# Tuning a helical minibinder against BgtE-20066

The starting design is a 93-residue minibinder modelled against BgtE-20066, from the wheat powdery mildew fungus Blumeria graminis f. sp. tritici. All structures and binding outcomes here are computed, not measured.

Target sequence: MKINSHALIVQLLIYAETIYAVRPYLCPNDYTVTPERIEEALKIRWDYFFAQDVIEDGVLYRRFPIKYFANDYGSPRMNIYSVVTDEQRNILRVEYNVRQDFYECKEI

Starting design: NVDKDAKEAVQALIQLLSVKAKQFVMKLKQEGKKIDKDKIVELFTEKMNKLKKFVIADFKEDQPELVEIMKEIFKKATAKIPEIVEAAIKAAQ

Binder helix 2 lays hydrophobic side chains against target Phe49, Phe50 and Tyr68, while its Asp58, Glu61 and Asp62 form salt bridges among target Arg37, Arg45 and Lys67. Helices 1 and 3 meet the target loop carrying Pro76 and Met78. Each design alters the binder's parent sequence, meaning the best one so far.

## 1. Positions 50 and 51

Lysine 50 to tryptophan and leucine 51 to phenylalanine sharply reduce predicted binding. In the parent, Lys50 hydrogen-bonds to the backbone of target Arg45, and Leu51 nestles among target Trp46, Phe50 and Tyr68. Two new rings may crowd this aromatic patch, but no reliable pose emerges to show it.

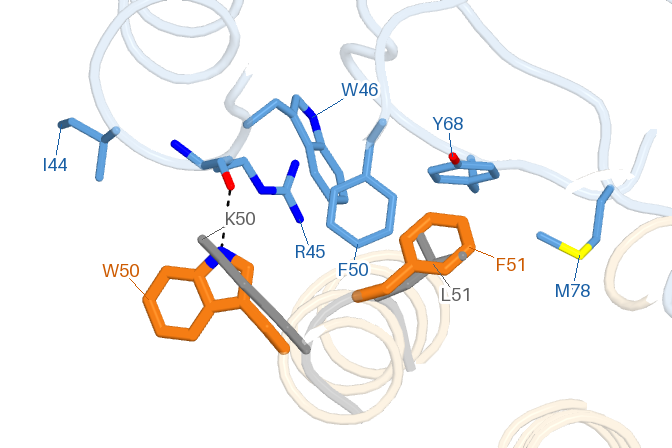
Lysine 50 to tryptophan and leucine 51 to phenylalanine (old gray, new orange), with target Arg45, Trp46, Phe50 and Tyr68 in blue. Each close-up shows one of several predicted models, with close polar atoms joined by dashes; the discussion ignores those that don't recur across predictions.

## 2. Positions 9 and 54

With alanine 9 to isoleucine and phenylalanine 54 to tyrosine, predicted affinity decreases greatly. Ala9 originally grazes target Pro76, and Phe54 rests against target Arg45 and Trp46. Extra bulk or a poorly accommodated hydroxyl could be responsible; the variant's placement is uncertain.

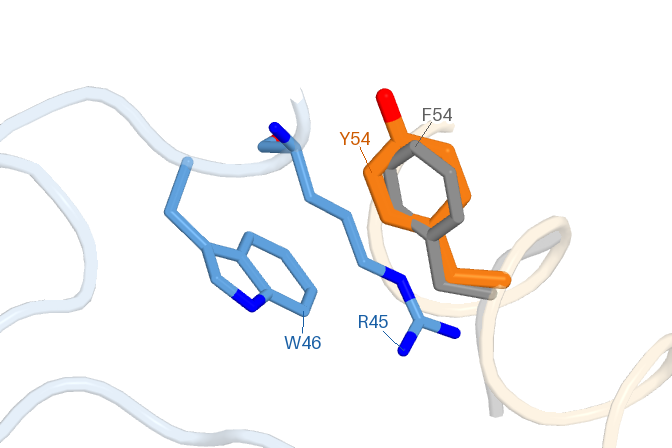
Phenylalanine 54 to tyrosine, overlaid on the parent pose beside target Arg45 and Trp46.

## 3. Positions 13 and 62

Leucine 13 to isoleucine and aspartate 62 to serine are expected to reduce affinity substantially. The parent's Leu13 touches target Met78, and Asp62 pairs with target Lys67. Isoleucine branches closer to the backbone and serine lacks the charge, so either could explain the failure to dock convincingly.

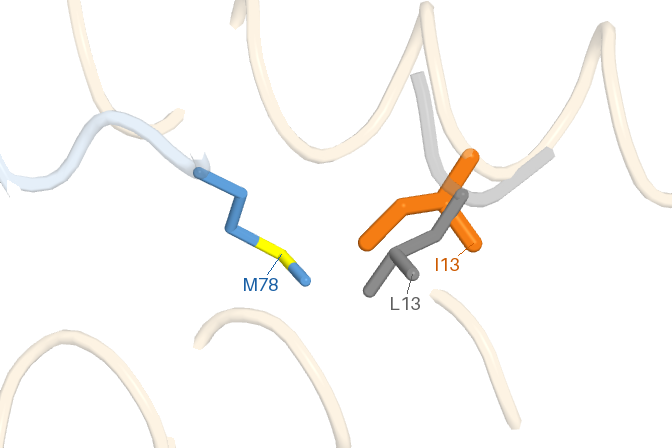
Leucine 13 to isoleucine, overlaid on the parent pose beside target Met78.

## 4. Positions 50 and 70

With lysine 50 to isoleucine and methionine 70 to phenylalanine, predicted binding is improved. Ile50 gives up the hydrogen bond to target Arg45 and only brushes target Phe50. Phe70 keeps methionine's partners, target Pro76 and Met78, while binder Val55 loses touch with Met78. A rigid aromatic face may suit the proline, though neither substitution is tested alone. Both enter the parent sequence.

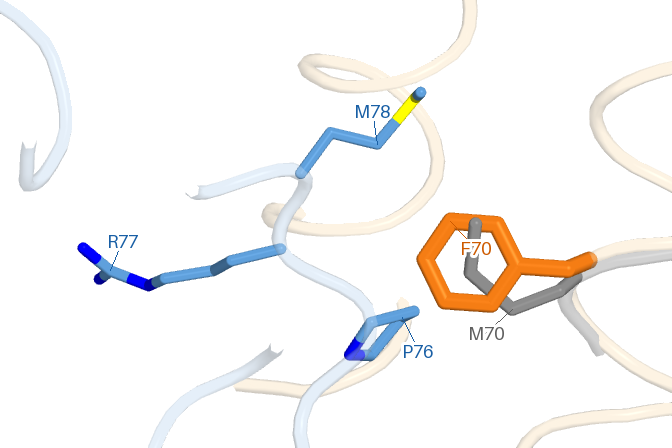
Methionine 70 to phenylalanine, with target Pro76, Arg77 and Met78.

## 5. Positions 6 and 61

Alanine 6 to tyrosine and glutamate 61 to aspartate greatly decrease predicted affinity. Previously, Ala6 skims target Pro76 and Glu61 bridges target Arg37 and Lys67. The binder now sits differently, with neither position in stable contact. Tyrosine may need too much room, or aspartate may lack the reach.

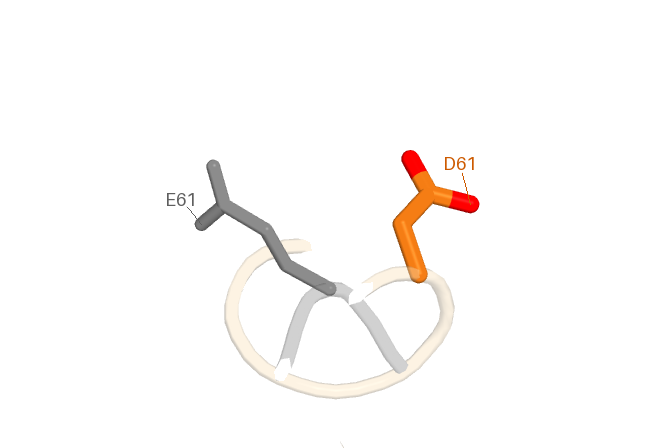
Glutamate 61 to aspartate, with the parent overlaid on the new pose and no target residue close enough to draw.

## 6. Positions 54 and 62

After phenylalanine 54 to leucine and aspartate 62 to serine, predicted binding is much reduced. The design removes both the ring against target Arg45 and Trp46 and the charge facing target Lys67, and finds no dependable pose. Ser62 also appears in design 3, suggesting, without proof, that the salt bridge matters.

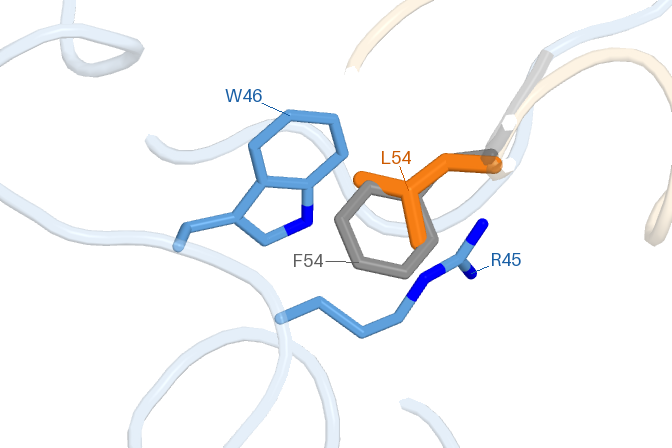
Phenylalanine 54 to leucine, overlaid on the parent pose beside target Arg45 and Trp46.

## 7. Positions 13 and 59

Leucine 13 to valine and phenylalanine 59 to glutamate bring a large decrease in predicted affinity. Valine offers less reach toward target Met78, and glutamate puts a charge where a ring lay against target Tyr68, Phe69 and Ala70. Lost hydrophobic packing is a plausible cause, although the new arrangement is unresolved.

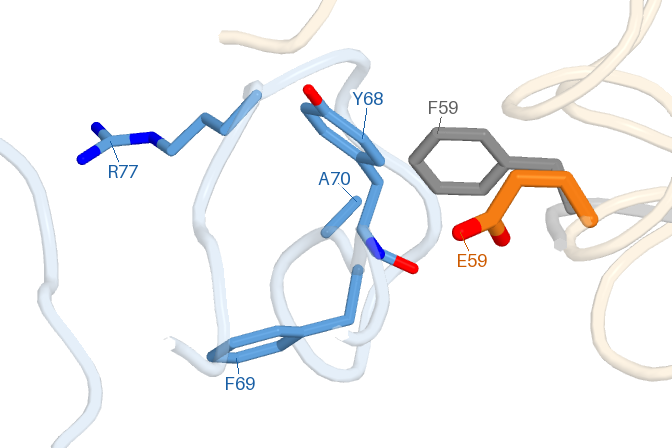
Phenylalanine 59 to glutamate, overlaid on the parent pose beside target Tyr68, Phe69 and Ala70.

## 8. Positions 4 and 5

Lysine 4 to tyrosine and aspartate 5 to asparagine are expected to reduce affinity sharply. Removing Lys4 could ease repulsion from target Arg99, but neutralizing Asp5 sacrifices salt bridges to target Arg77 and Arg99, which may matter more. The binder relocates, with Tyr4 against target Ser5 and Asn5 scarcely reaching it.

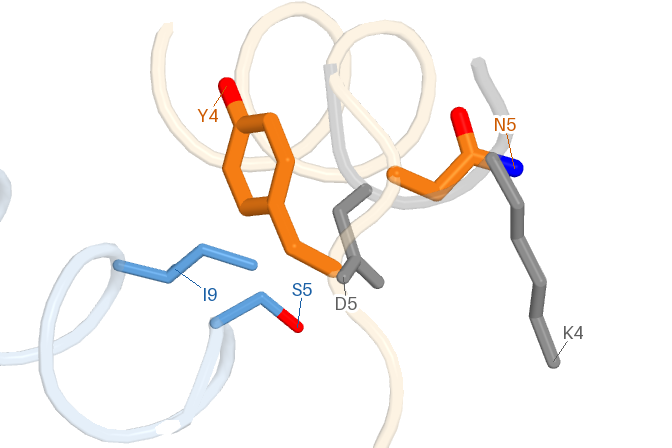
Lysine 4 to tyrosine and aspartate 5 to asparagine near target Ser5 and Ile9, with the parent overlaid on the new pose.

## 9. Positions 2 and 9

With valine 2 to glycine and alanine 9 to valine, predicted binding is greatly reduced. The parent's Val2 and Ala9 touch target Pro76 and Met78, respectively. In the altered pose, Gly2 has no lasting partner and Val9 meets target Ile9. As in design 2, position 9 may lack room for branching; glycine could also loosen the helix.

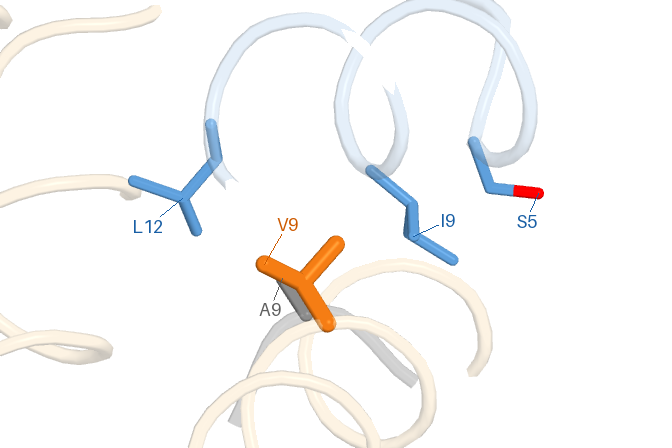
Alanine 9 to valine near target Ser5, Ile9 and Leu12, with the parent overlaid on the new pose.

## 10. Positions 54 and 63

Phenylalanine 54 to glutamine and glutamine 63 to valine decrease predicted affinity steeply. The ring against target Arg45 and Trp46 disappears, and valine's side chain cannot replace Gln63's hydrogen bonds to the backbone of target Ala70 and Asn71. Either loss might explain why no trustworthy pose remains.

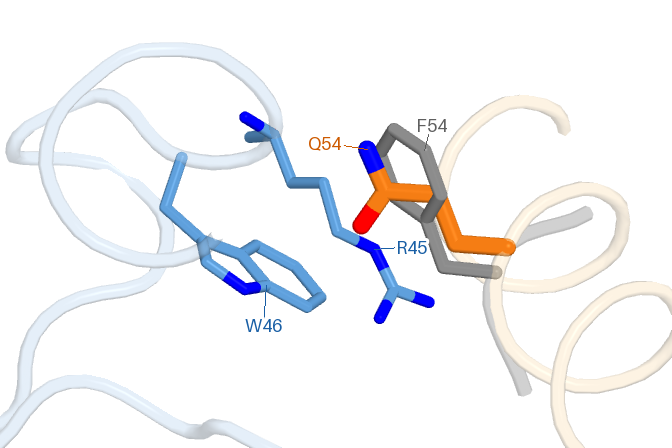
Phenylalanine 54 to glutamine, overlaid on the parent pose beside target Arg45 and Trp46.

## 11. Positions 18 and 54

Serine 18 to isoleucine and phenylalanine 54 to tryptophan are expected to enhance affinity. Position 18 has no consistent target contact before or after. Trp54 still leans on target Arg45, loses the backbone hydrogen bond to it, and exchanges target Trp46 for Tyr48 and Pro65. Binder Leu16 and Leu17 gain packing against target Phe50, and binder Phe24 against target Phe49, while a few other helix 1 contacts lapse. The broader indole may seat the binder better, though Ile18 could contribute indirectly. Both carry forward.

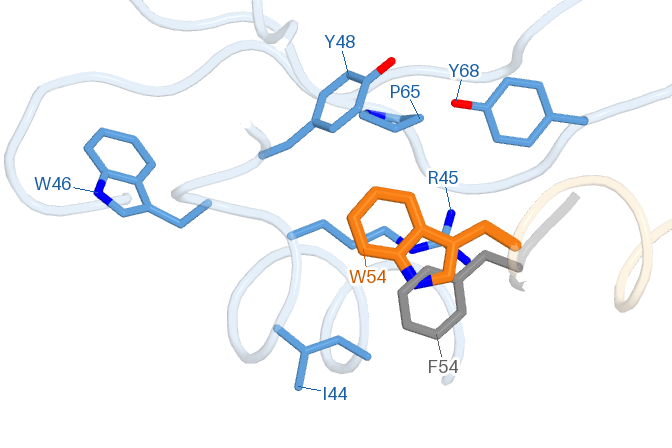
Phenylalanine 54 to tryptophan, with target Arg45, Trp46, Tyr48 and Pro65.

## 12. Positions 24 and 62

With phenylalanine 24 to valine and aspartate 62 to tryptophan, predicted affinity decreases sharply. Valine shrinks the side chain touching target Phe49, and tryptophan replaces target Lys67's acidic partner with neutral bulk. No clear pose results, again consistent with a need for charge at position 62.

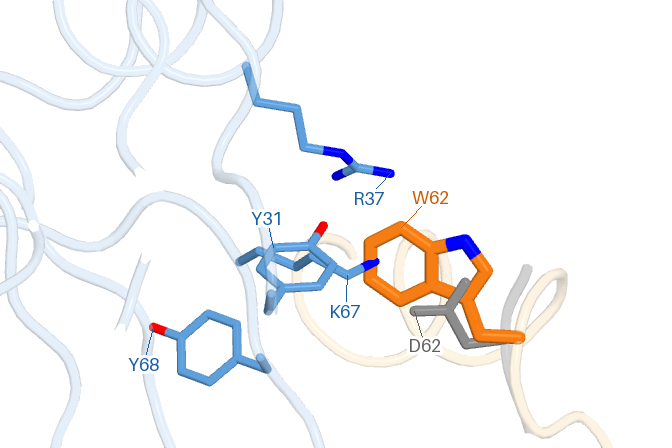
Aspartate 62 to tryptophan, overlaid on the parent pose beside target Arg37, Lys67 and Tyr68.

## 13. Positions 8 and 20

Glutamate 8 to glutamine and lysine 20 to arginine reduce predicted binding. Gln8 loses the salt bridge to target Arg99. Arg20 extends lysine's backbone hydrogen bonding from target Phe49 to Tyr48 and Ala51 as well, but binder Leu16, Leu17 and Phe24 leave the target's Phe49 and Phe50 patch. These losses apparently outweigh the added bonds and new helix 2 contacts.

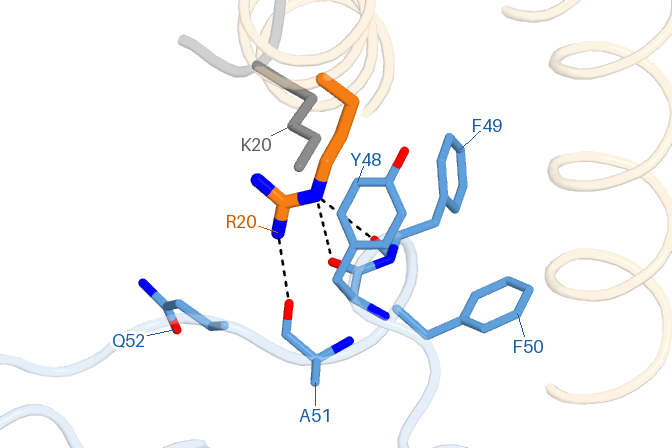
Lysine 20 to arginine, with target Tyr48, Phe49, Phe50 and Ala51.

## 14. Positions 54 and 66

After tryptophan 54 to tyrosine and leucine 66 to alanine, predicted binding is heavily reduced. Tyr54 falls back on target Arg45 and Trp46, leaving Tyr48 and Pro65. Leu66 spans target Gly74, Ser75 and Pro76, whereas alanine hardly reaches Gly74. Binder Leu17 and Phe24 also disengage, suggesting poorer packing at several sites.

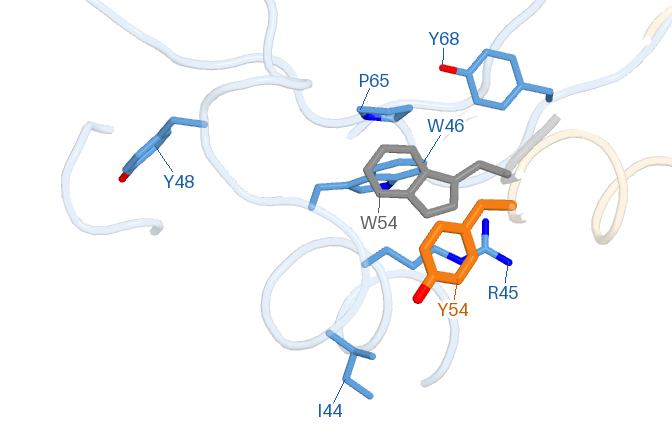
Tryptophan 54 to tyrosine, with target Arg45, Trp46, Tyr48 and Pro65.

## 15. Positions 20 and 66

Lysine 20 to methionine and leucine 66 to threonine decrease predicted affinity. Met20 stays against target Phe49 and Phe50 but loses the hydrogen bond to Phe49's backbone. Thr66 retains only target Gly74. A new bond from binder Gln63 to that glycine's backbone seems insufficient compensation.

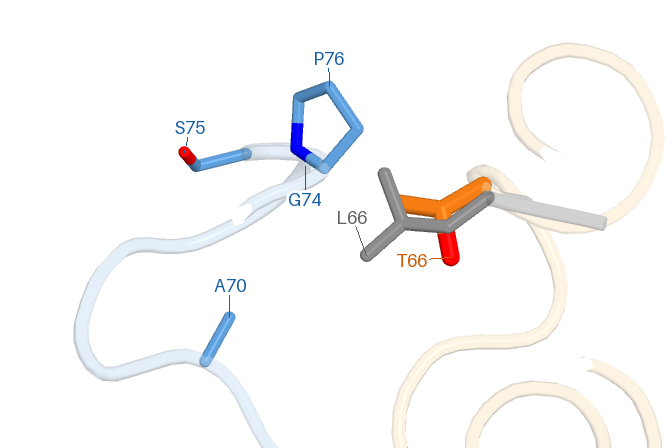
Leucine 66 to threonine, with target Gly74, Ser75 and Pro76.

## 16. Positions 12 and 17

With alanine 12 to glutamine and leucine 17 to methionine, predicted affinity increases. Where alanine has no stable partner, Gln12 lies against target Met78 and hydrogen-bonds to its backbone. Met17 preserves leucine's contact with target Phe50. The new bond is a plausible cause, though flexible methionine may also fit better. Both are kept.

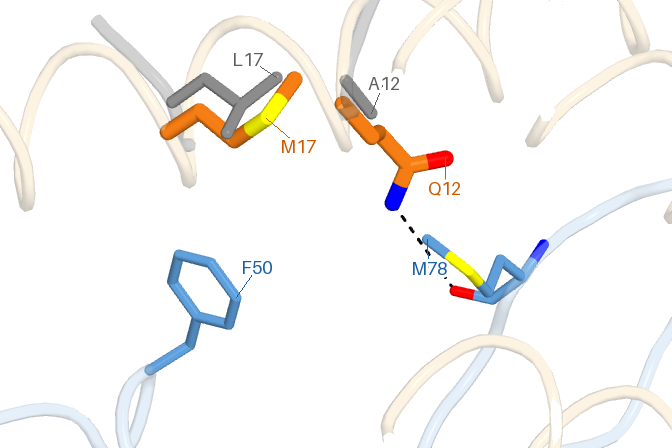
Alanine 12 to glutamine and leucine 17 to methionine, with target Met78 and Phe50.

## What the predictions favor

Design 16 is the best overall, with a confidently modelled interface and predicted binding greatly improved over the start. It carries Gln12, Met17, Ile18, Ile50, Trp54 and Phe70.

Final sequence: NVDKDAKEAVQQLIQLMIVKAKQFVMKLKQEGKKIDKDKIVELFTEKMNILKKWVIADFKEDQPELVEIFKEIFKKATAKIPEIVEAAIKAAQ

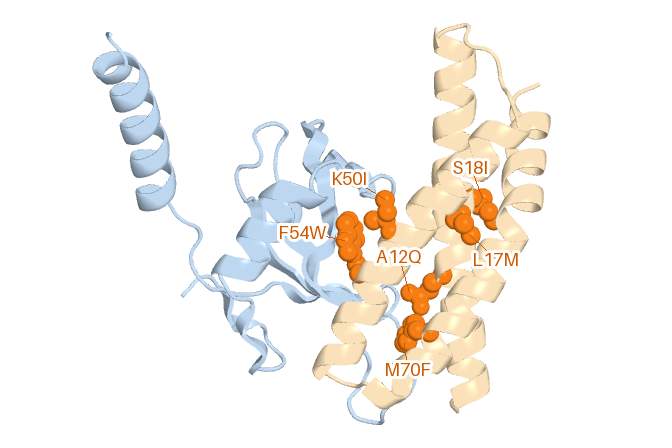
The final complex, with the target pale blue, the binder pale orange and substituted side chains as orange spheres.

Because substitutions come in pairs, individual preferences remain inferences. The predictions favor hydrophobic cover in three places: binder Leu16, Met17, Phe24 and Phe44 around target Phe49 and Phe50; binder Leu51, Trp54 and Phe59 along target Tyr48 and Tyr68; and binder Leu13, Leu66 and Phe70 on the target loop from Gly74 to Met78.

They also favor acids at binder positions 5, 8, 58, 61 and 62, facing target arginines and Lys67, and hydrogen bonds from binder Gln12, Lys20 and Gln63 to the target backbone. They argue against neutralizing those acids, enlarging positions 6, 9 or 51, shrinking the hydrophobic anchors, or trading packing for extra hydrogen bonds.